# Recognizing an acidic surface and a glycine loop with an antibody

The site on the nucleoid-associated protein ANASTE_01665 from Anaerofustis stercorihominis posed a mixed chemical problem. A glycine loop offered little but backbone, while nonpolar patches lay among carboxylates and lysines, groups that are costly to strip of water. The binder was an antibody Fv. All structures and changes in binding described here were computed, and none was measured.

Target: MAKGRMNGMGGGNMQGMMKQMQKMQADMERMQKELEETNYEATSGGGAVKAVVSGEKLVQSIEVDPDMLKEEDAEIICDMIAAAVNEALNKASSDANSKMGSLTGGLGGLNIPGL

Starting design: VH: QVQLPESGPRLVKPSETLSLTCSVSGEPIIIYAELWTWIRQHPGKGLEWIGNILSPRYIRYSPSLKTRLTISIDTSKNQFYLRLNSATAADTAVYYCARQGDVSPDSPNSLTALNVWGQGTTVTVSS VL: DIVMTQSPLSLPVTPGEPASISCRSSQSVLNFLGKNALDWYLQKPGQSPQLLIYLASNRASGVPDRFSGSGSGTYFTLKISRVEAEDVGVYYCMQSRKPPYTFGQGTKVEIK

Computed backbone of the complex, before any changes:
């Protein structure tokens, strides 16, 4: 009694697809790590406030012109700080979206029938 | 390609109010991000900073004009404005609007340069 | 107020030769980030001013490398390594350290 051997014709295509997916996963993990280690800077108040954030969305530093601290209401100072931090966070998000979009754009060649 | 066209009456009578509008195109005005600035230049003379605005609560005026000068901003129209009360012949000048702040998309640390200028509008104060 | 003084006020030049303009401030223009808040502008005949140099030594986008800025504290220099006909106009320094922001008197550069 001989065991039937299934045709392995589809196995080659499956192996190639799995290798491609594993490479894509590795590339995405590397990119994510690189983005997390990147710092993003922004200013507000015409340069009176500078904020630095990380790709992990953590505030690394805030610097305020000492003359501004002496002269302005705390509410105005806090609004300038929020503006600088938010702009730096927007830069971090835009950079991540651009770089991840570039990486995943190569997958657009995988056709799905019926789409 | 930010552009800052100035507009308003080109002839103003003495004692009346000089009023100008700067229309910002190519980017939105973001409160607290950049200083929106007025500069003037008297005939045959140099440049004079007259004031700027960051927000409705943060406005700076040249000390020589402070008592007559109002600068305001309207983010819904993407415009900022100049009003100079009690105009005299000494206020005859070319008036520029300008953006003061970030000069480089690659380096956000550029501080307070007048990096974009309007084309300028001549205002004559005369009887 | 920080007074800005330019020298010379008039600078006739021959095309191809170097030019140098100085700017002195009555107070230091060093800001809280350790940068010199000193900028240079060119106003060509019939045009609006344009930014040339910011933070004493950085060229603005599109400015030819024949333009260079240097200096610190209270004394600054703009140099043009080889003047071209298109470089004629009035050059202004400006301090952006603190309001009221102030310009030098201007240096008129013209072909002799």
């Amino acid at each position: 009694m001989a065991k039937g051997r299934m045709n392995g014709m589809g196995g080659g295509n499956m192996q190639g697809m799995m290798k491609q997916m594993q490479k894509m996963q590795a590339d995405m993990e590397r990119m994510q790590k690189e983005l997390e280690e990147t710092n993003y800077e922004a200013t507000s108040g015409g340069g009176a406030v500078k904020a630095v954030v990380s790709g992990e969305k953590l505030v690394q530093s805030i610097e305020v012109d000492p003359d501004m601290l002496k002269e302005e209401d705390a509410e105005i100072i806090c609004d300038m700080i929020a503006a600088a931090v938010n702009e730096a966070l927007n830069k971090a998000s835009s950079d991540a979206n651009s770089k991840m979009g570039s990486l995943t754009g190569g997958l657009g060649g995988l056709n799905i029938p019926g789409l | 390609q930010v552009q800052l066209p100035e507009s308003g009456p080109r002839l103003v009578k003495p004692s009346e109010t000089l009023s100008l509008t700067c229309s910002v195109s190519g980017e939105p005005i973001i409160i607290y991000a950049e200083l929106w600035t007025w500069i003037r230049q008297h005939p045959g003379k140099g440049l004079e900073w007259i004031g700027n605005i960051l927000s409705p609560r943060y406005i700076r005026y040249s000390p020589s004009l402070k008592t007559r000068l109002t600068i305001s901003i309207d983010t819904s129209k993407n415009q900022f404005y100049l009003r100079l009360n009690s105009a005299t012949a000494a206020d005859t000048a070319v008036y520029y609007c300008a953006r003061q702040g970030d000069v480089s998309p690659d380096s956000p640390n550029s501080l307070t340069a007048l990096n974009v200028w309007g084309q300028g509008t001549t205002v004559t104060v005369s009887s | 107020d920080i007074v800005m003084t330019q020298s010379p006020l008039s600078l006739p030049v021959t095309p191809g030769e170097p030019a140098s303009i100085s700017c002195r401030s009555s107070q230091s223009v060093l800001n809280f980030l350790g940068k010199n808040a000193l900028d240079w502008y060119l106003q060509k005949p019939g045009q609006s001013p344009q930014l040339l140099i910011y933070l004493a030594s950085n060229r603005a986008s599109g400015v030819p490398d024949r333009f260079s800025g240097s200096g610190s504290g209270t004394y600054f220099t703009l140099k043009i390594s080889r003047v071209e006909a298109e470089d004629v106009g009035v050059y202004y320094c400006m301090q952006s350290r603190k309001p009221p922001y102030t310009f030098g008197q201007g240096t008129k550069v013209e072909i002799k």

Antibody residues carry H: for the heavy chain or L: for the light chain, and target residues have no prefix. Numbering is sequential along each chain.

In the starting design, which served as the first lead, H:Tyr32 and H:Ala33 made backbone hydrogen bonds with Gly45 and Gly46. H:Tyr32, H:Leu54 and H:Tyr58 gathered around Met80, and arginines from both chains met target carboxylates.

## 1. H:Y58N and H:R60H

These CDR-H2 mutations left predicted affinity about the same, and neither was kept. H:Tyr58 had rested against Met68, Glu72 and Met80, whereas asparagine hydrogen-bonded to Glu72. Histidine lost the salt bridge from H:Arg60 to Glu72. New contacts elsewhere, including a salt bridge from H:Asp102 to Lys91, may have compensated.

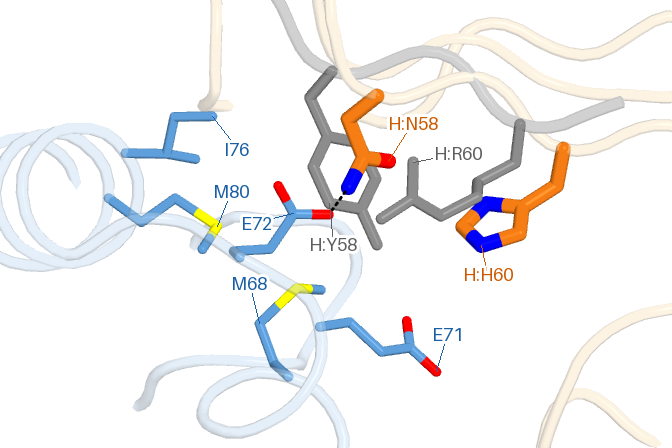
H:Y58N and H:R60H, with old side chains in gray, new ones in orange, and target residues including Met68, Glu72 and Met80 in blue. These views use one predicted model apiece and draw its polar contacts as dashes; the discussion ignores those that don't recur across predictions.

## 2. H:P108R and H:T112V

This CDR-H3 mutant was predicted to bind far more tightly and became the current lead. H:Pro108 had lain against Glu41. Arginine instead reached Thr38 and formed a salt bridge with Asp95, although near the like charge of Lys99. Valine, much like the threonine before it, only grazed the glycine loop.

Elsewhere, H:Gln100 gained a hydrogen bond to the Gly46 backbone as H:Ala33 lost its own, and L:Arg97 parted from Asp65. The new ion pair and release from proline's backbone constraint plausibly helped, but neither mutation was tested alone.

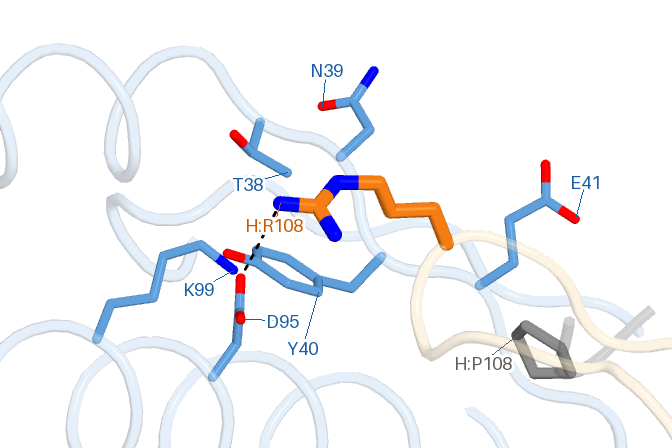
H:P108R near Thr38, Glu41, Asp95 and Lys99, with the old binder laid onto the new pose.

## 3. H:R60A and L:F32E

The pair was expected to reduce affinity greatly and was discarded. The mutant could not be placed reliably on the target, so only the old contacts offered clues. H:Arg60 had paired with Glu72, and L:Phe32 in CDR-L1 had covered Ala48 and the stretch from Glu63 to Pro66. Since mutant 1 had tolerated losing that arginine, the likelier cause was replacing an aromatic ring with a carboxylate beside Glu63 and Asp65.

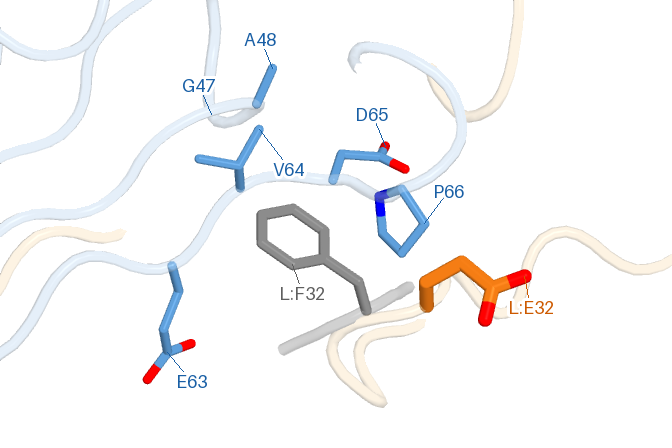
L:F32E with Ala48 and Glu63 through Pro66.

## 4. L:F32G and L:R97N

The modelled interface deteriorated with these mutations, and the current lead stood. Glycine, lacking a side chain, kept only a faint touch on Asp65 and Pro66. In CDR-L3, asparagine gave up the salt bridge from L:Arg97 to Asp67. Either loss could have mattered, and new contacts from L:Leu33 to Ala48 and Asp65 apparently did not make up the difference.

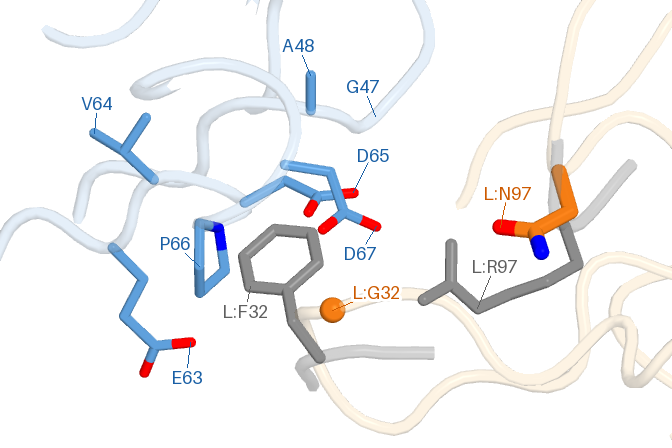
L:F32G and L:R97N beside Ala48, Asp65, Pro66 and Asp67.

## 5. H:Y58W and L:L33E

Predicted binding hardly moved, and the mutant was set aside. Tryptophan retained contact with Met80 and hydrogen-bonded to Glu72, but no longer covered Met68. L:Leu33 had leaned on Lys50 and Glu63. Glutamate there formed a salt bridge with the former while approaching the latter, so attraction and repulsion may have cancelled.

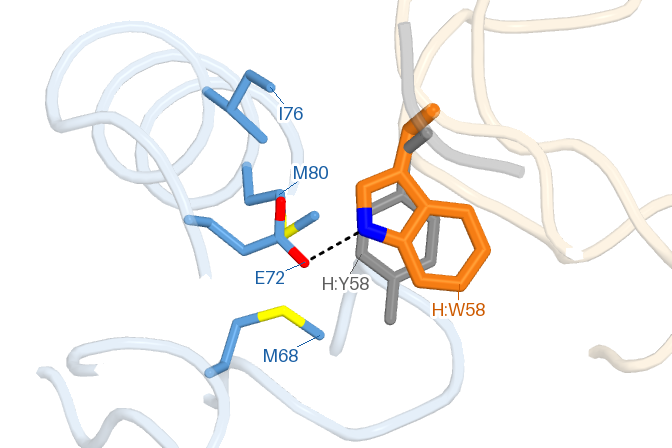
H:Y58W among Met68, Glu72, Ile76 and Met80.

## 6. L:F32Y and L:L33K

This mutant was predicted to bind far more weakly and was dropped. Tyrosine held Asp65 and Pro66 but lost phenylalanine's packing against Ala48, Glu63 and Val64, perhaps because its hydroxyl was hard to bury. Lysine paired with Glu63 but sat near Lys50, mirroring the conflict in mutant 5. Heavy-chain contacts with Gly45, Gly46 and Met80 also lapsed, and the cost could not be assigned to either mutation alone.

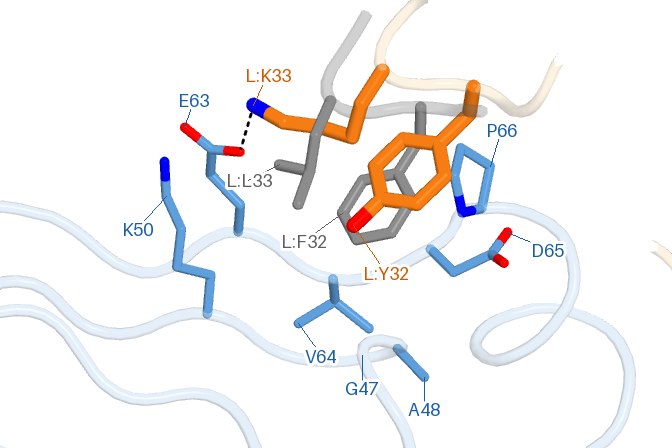
L:F32Y and L:L33K near Ala48, Lys50 and Glu63 through Pro66.

## 7. H:A33L and H:N109T

Together these mutations were expected to enhance affinity, and both passed into the current lead. In CDR-H1, H:Ala33 had only skimmed Thr43 through Gly46. Leucine packed against Ser44 and Glu87, and its backbone hydrogen-bonded to Gly45 and Gly46, suggesting that the larger side chain seated the loop better. In CDR-H3, threonine kept asparagine's backbone hydrogen bond to Lys91 and added contact with Glu41. Both may have contributed.

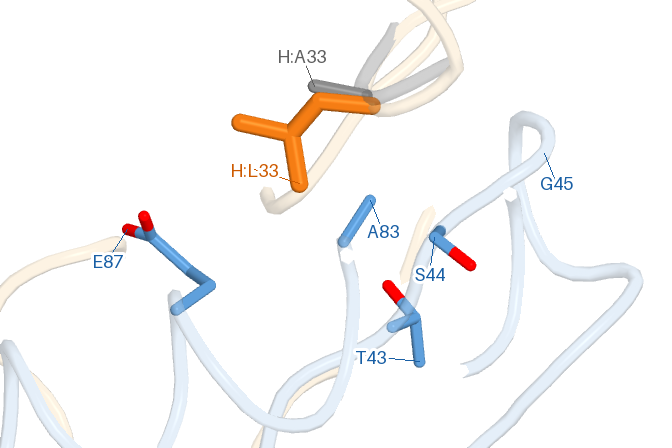
H:A33L beside Ser44, Gly45 and Glu87.

## 8. H:R60K and H:Q100E

The modelled interface was neither better nor worse, so the current lead remained. Lysine preserved the salt bridge with Glu72. Glutamate lost the hydrogen bond from H:Gln100 to the Gly46 backbone, consistent with its lack of an amide donor, but at no evident net cost.

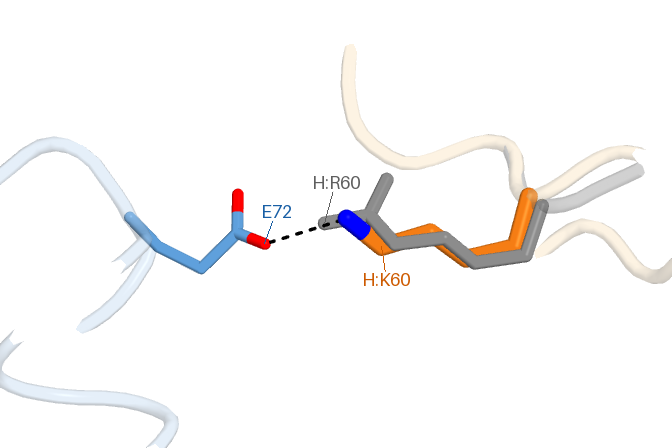
H:R60K opposite Glu72.

## 9. H:R60K and H:D102E

No appreciable change in affinity was predicted, and neither mutation was retained. Lysine again paired with Glu72. In CDR-H3, the longer glutamate kept aspartate's salt bridge with Lys91 and reached the Thr43 backbone with a hydrogen bond. That gain may have been offset by its closeness to Glu87 and the loss of the bond from H:Thr109 to Lys91.

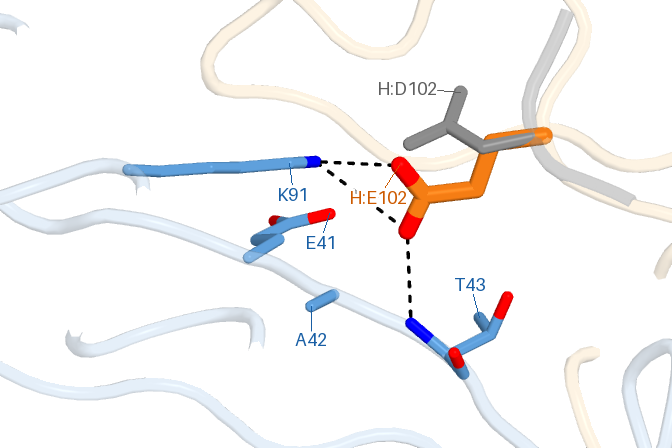
H:D102E near Glu41, Thr43 and Lys91.

## 10. H:R60K and L:A60F

This mutant was predicted to bind about as tightly as the current lead and was not adopted. The Glu72 salt bridge persisted, and neither alanine nor phenylalanine at the CDR-L2 position made lasting contact with the target. This was the clearest sign that lysine could stand in for H:Arg60.

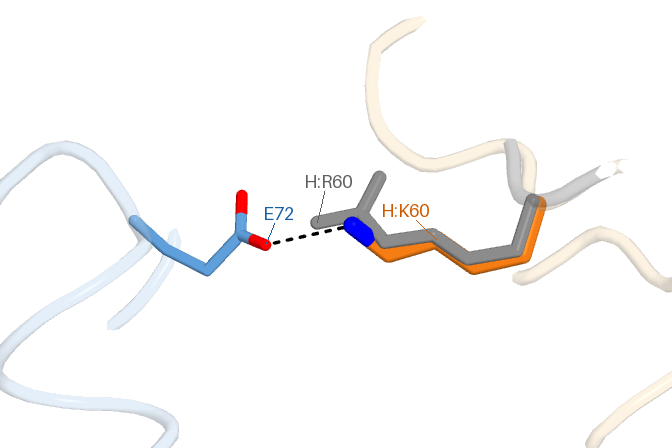
H:R60K and the target's Glu72.

## 11. H:L33Q and H:R57N

These mutations were expected to reduce affinity and were rejected. Glutamine kept leucine's contacts with Gly45 and Glu87 and bonded to the Thr43 backbone, but lost Ser44 and Gly46. In CDR-H2, H:Arg57 had bridged Asp73 and Glu75 while lying against Ile76, whereas the short, neutral asparagine merely brushed Ile76. Lost charge pairing and a poorer fit at the glycine loop were both plausible causes.

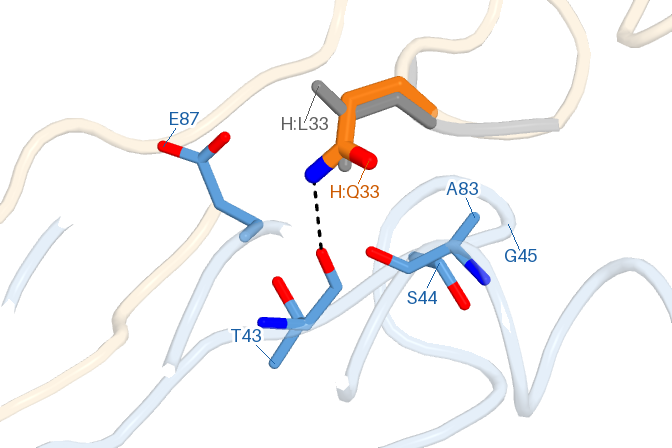
H:L33Q near Thr43, Ser44, Gly45 and Glu87.

## 12. H:D102E and H:S104D

Expected affinity stayed level, and the current lead was kept. H:Glu102 repeated its exchange from mutant 9, gaining the Thr43 backbone while nearing Glu87. Aspartate, like H:Ser104 before it, scarcely reached Lys91, so the added charge found no firm partner.

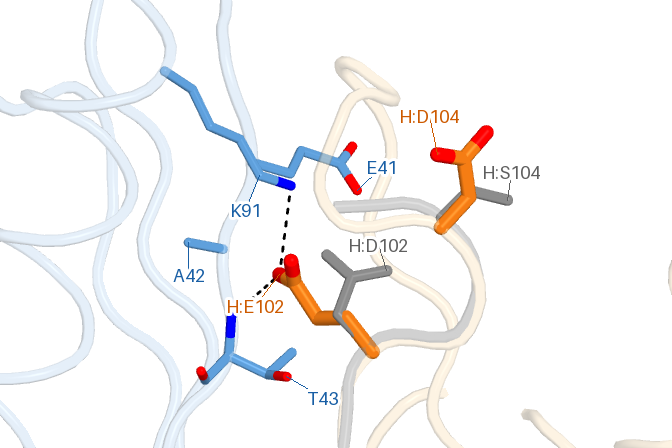
H:D102E and H:S104D with Glu41, Thr43 and Lys91.

## 13. H:I31L and H:D102E

The pair made little difference to predicted binding and was not carried forward. H:Ile31 in CDR-H1 had only glancing contact with Ala83, as did its isomer leucine. H:Glu102 behaved as before, suggesting that either acidic side chain could serve Lys91.

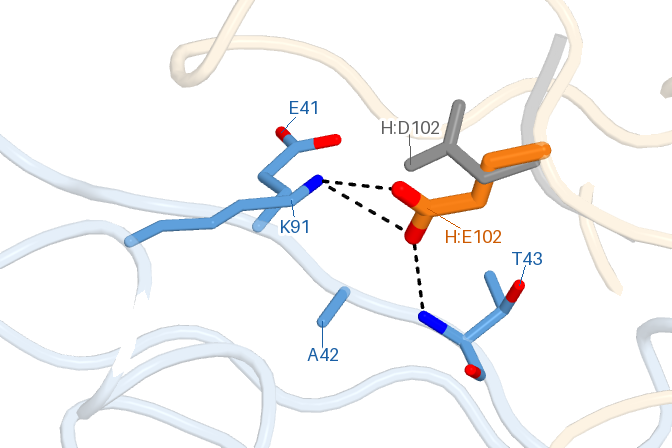
H:D102E beside Glu41 through Thr43 and Lys91.

## 14. H:S107Y and H:T109S

Predicted affinity was essentially unchanged, leaving the current lead in place. H:Ser107 had bonded to Lys91 through its backbone. Tyrosine spread over Tyr40, Lys91, Ser94 and Asp95 and made a backbone hydrogen bond with Glu41. Meanwhile, H:Ser109 lost threonine's packing against Glu41, and H:Ser110 lost its backbone bond to that residue, so the gains and losses may have balanced.

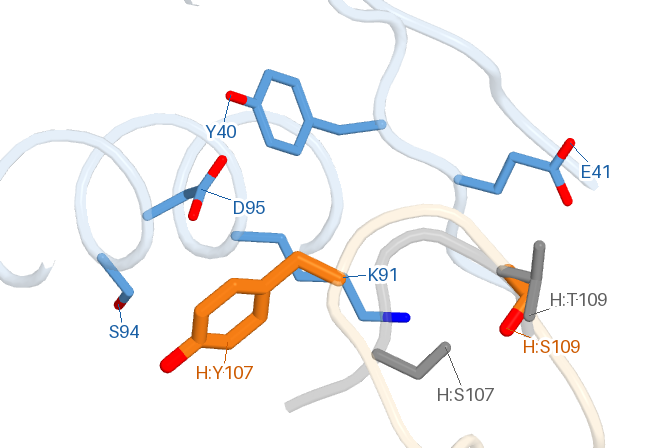
H:S107Y and H:T109S among Tyr40, Glu41, Lys91, Ser94 and Asp95.

## What the target wanted from a binder

The best design was mutant 7, carrying H:A33L, H:P108R, H:N109T and H:T112V. It was predicted to bind far more tightly than the starting design, with moderate confidence in its modelled interface.

Final design: VH: QVQLPESGPRLVKPSETLSLTCSVSGEPIIIYLELWTWIRQHPGKGLEWIGNILSPRYIRYSPSLKTRLTISIDTSKNQFYLRLNSATAADTAVYYCARQGDVSPDSRTSLVALNVWGQGTTVTVSS VL: DIVMTQSPLSLPVTPGEPASISCRSSQSVLNFLGKNALDWYLQKPGQSPQLLIYLASNRASGVPDRFSGSGSGTYFTLKISRVEAEDVGVYYCMQSRKPPYTFGQGTKVEIK

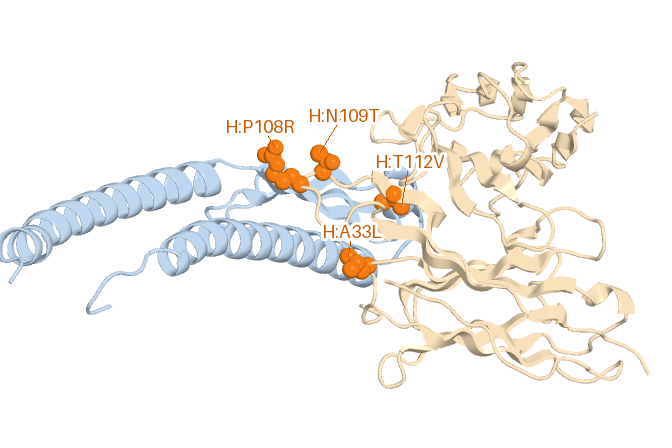
The whole final complex, with the target in pale blue, the binder in pale orange, and side chains that differ from the start as orange spheres.

The predictions favored meeting the glycine loop backbone to backbone through H:Tyr32 and H:Leu33, with nonpolar support from H:Leu35, H:Leu54 and H:Val112. In CDR-H3 they favored H:Arg108 and H:Thr109, each introduced with a partner mutation. In the final model the arginine lay against Thr38 and Tyr40 and bonded to the Glu41 backbone, so its earlier salt bridge with Asp95 may not have been essential.

On the light chain, the predictions favored L:Phe32 over the patch around Ala48 and Pro66, with neutral L:Leu33 between Lys50 and Glu63. Complementary charges completed the interface: H:Arg57 at Asp73 and Glu75, L:Arg97 at Asp67, and an acid at H:102 for Lys91. H:Tyr58 and H:Arg60 were more tolerant of replacement.

Although paired mutations left individual costs uncertain, the predictions argued against making L:Phe32 small, charged or more polar, and against trading H:Arg57 or L:Arg97 for short, neutral residues. Mutants that placed a charge between target residues of opposite sign brought no predicted gain.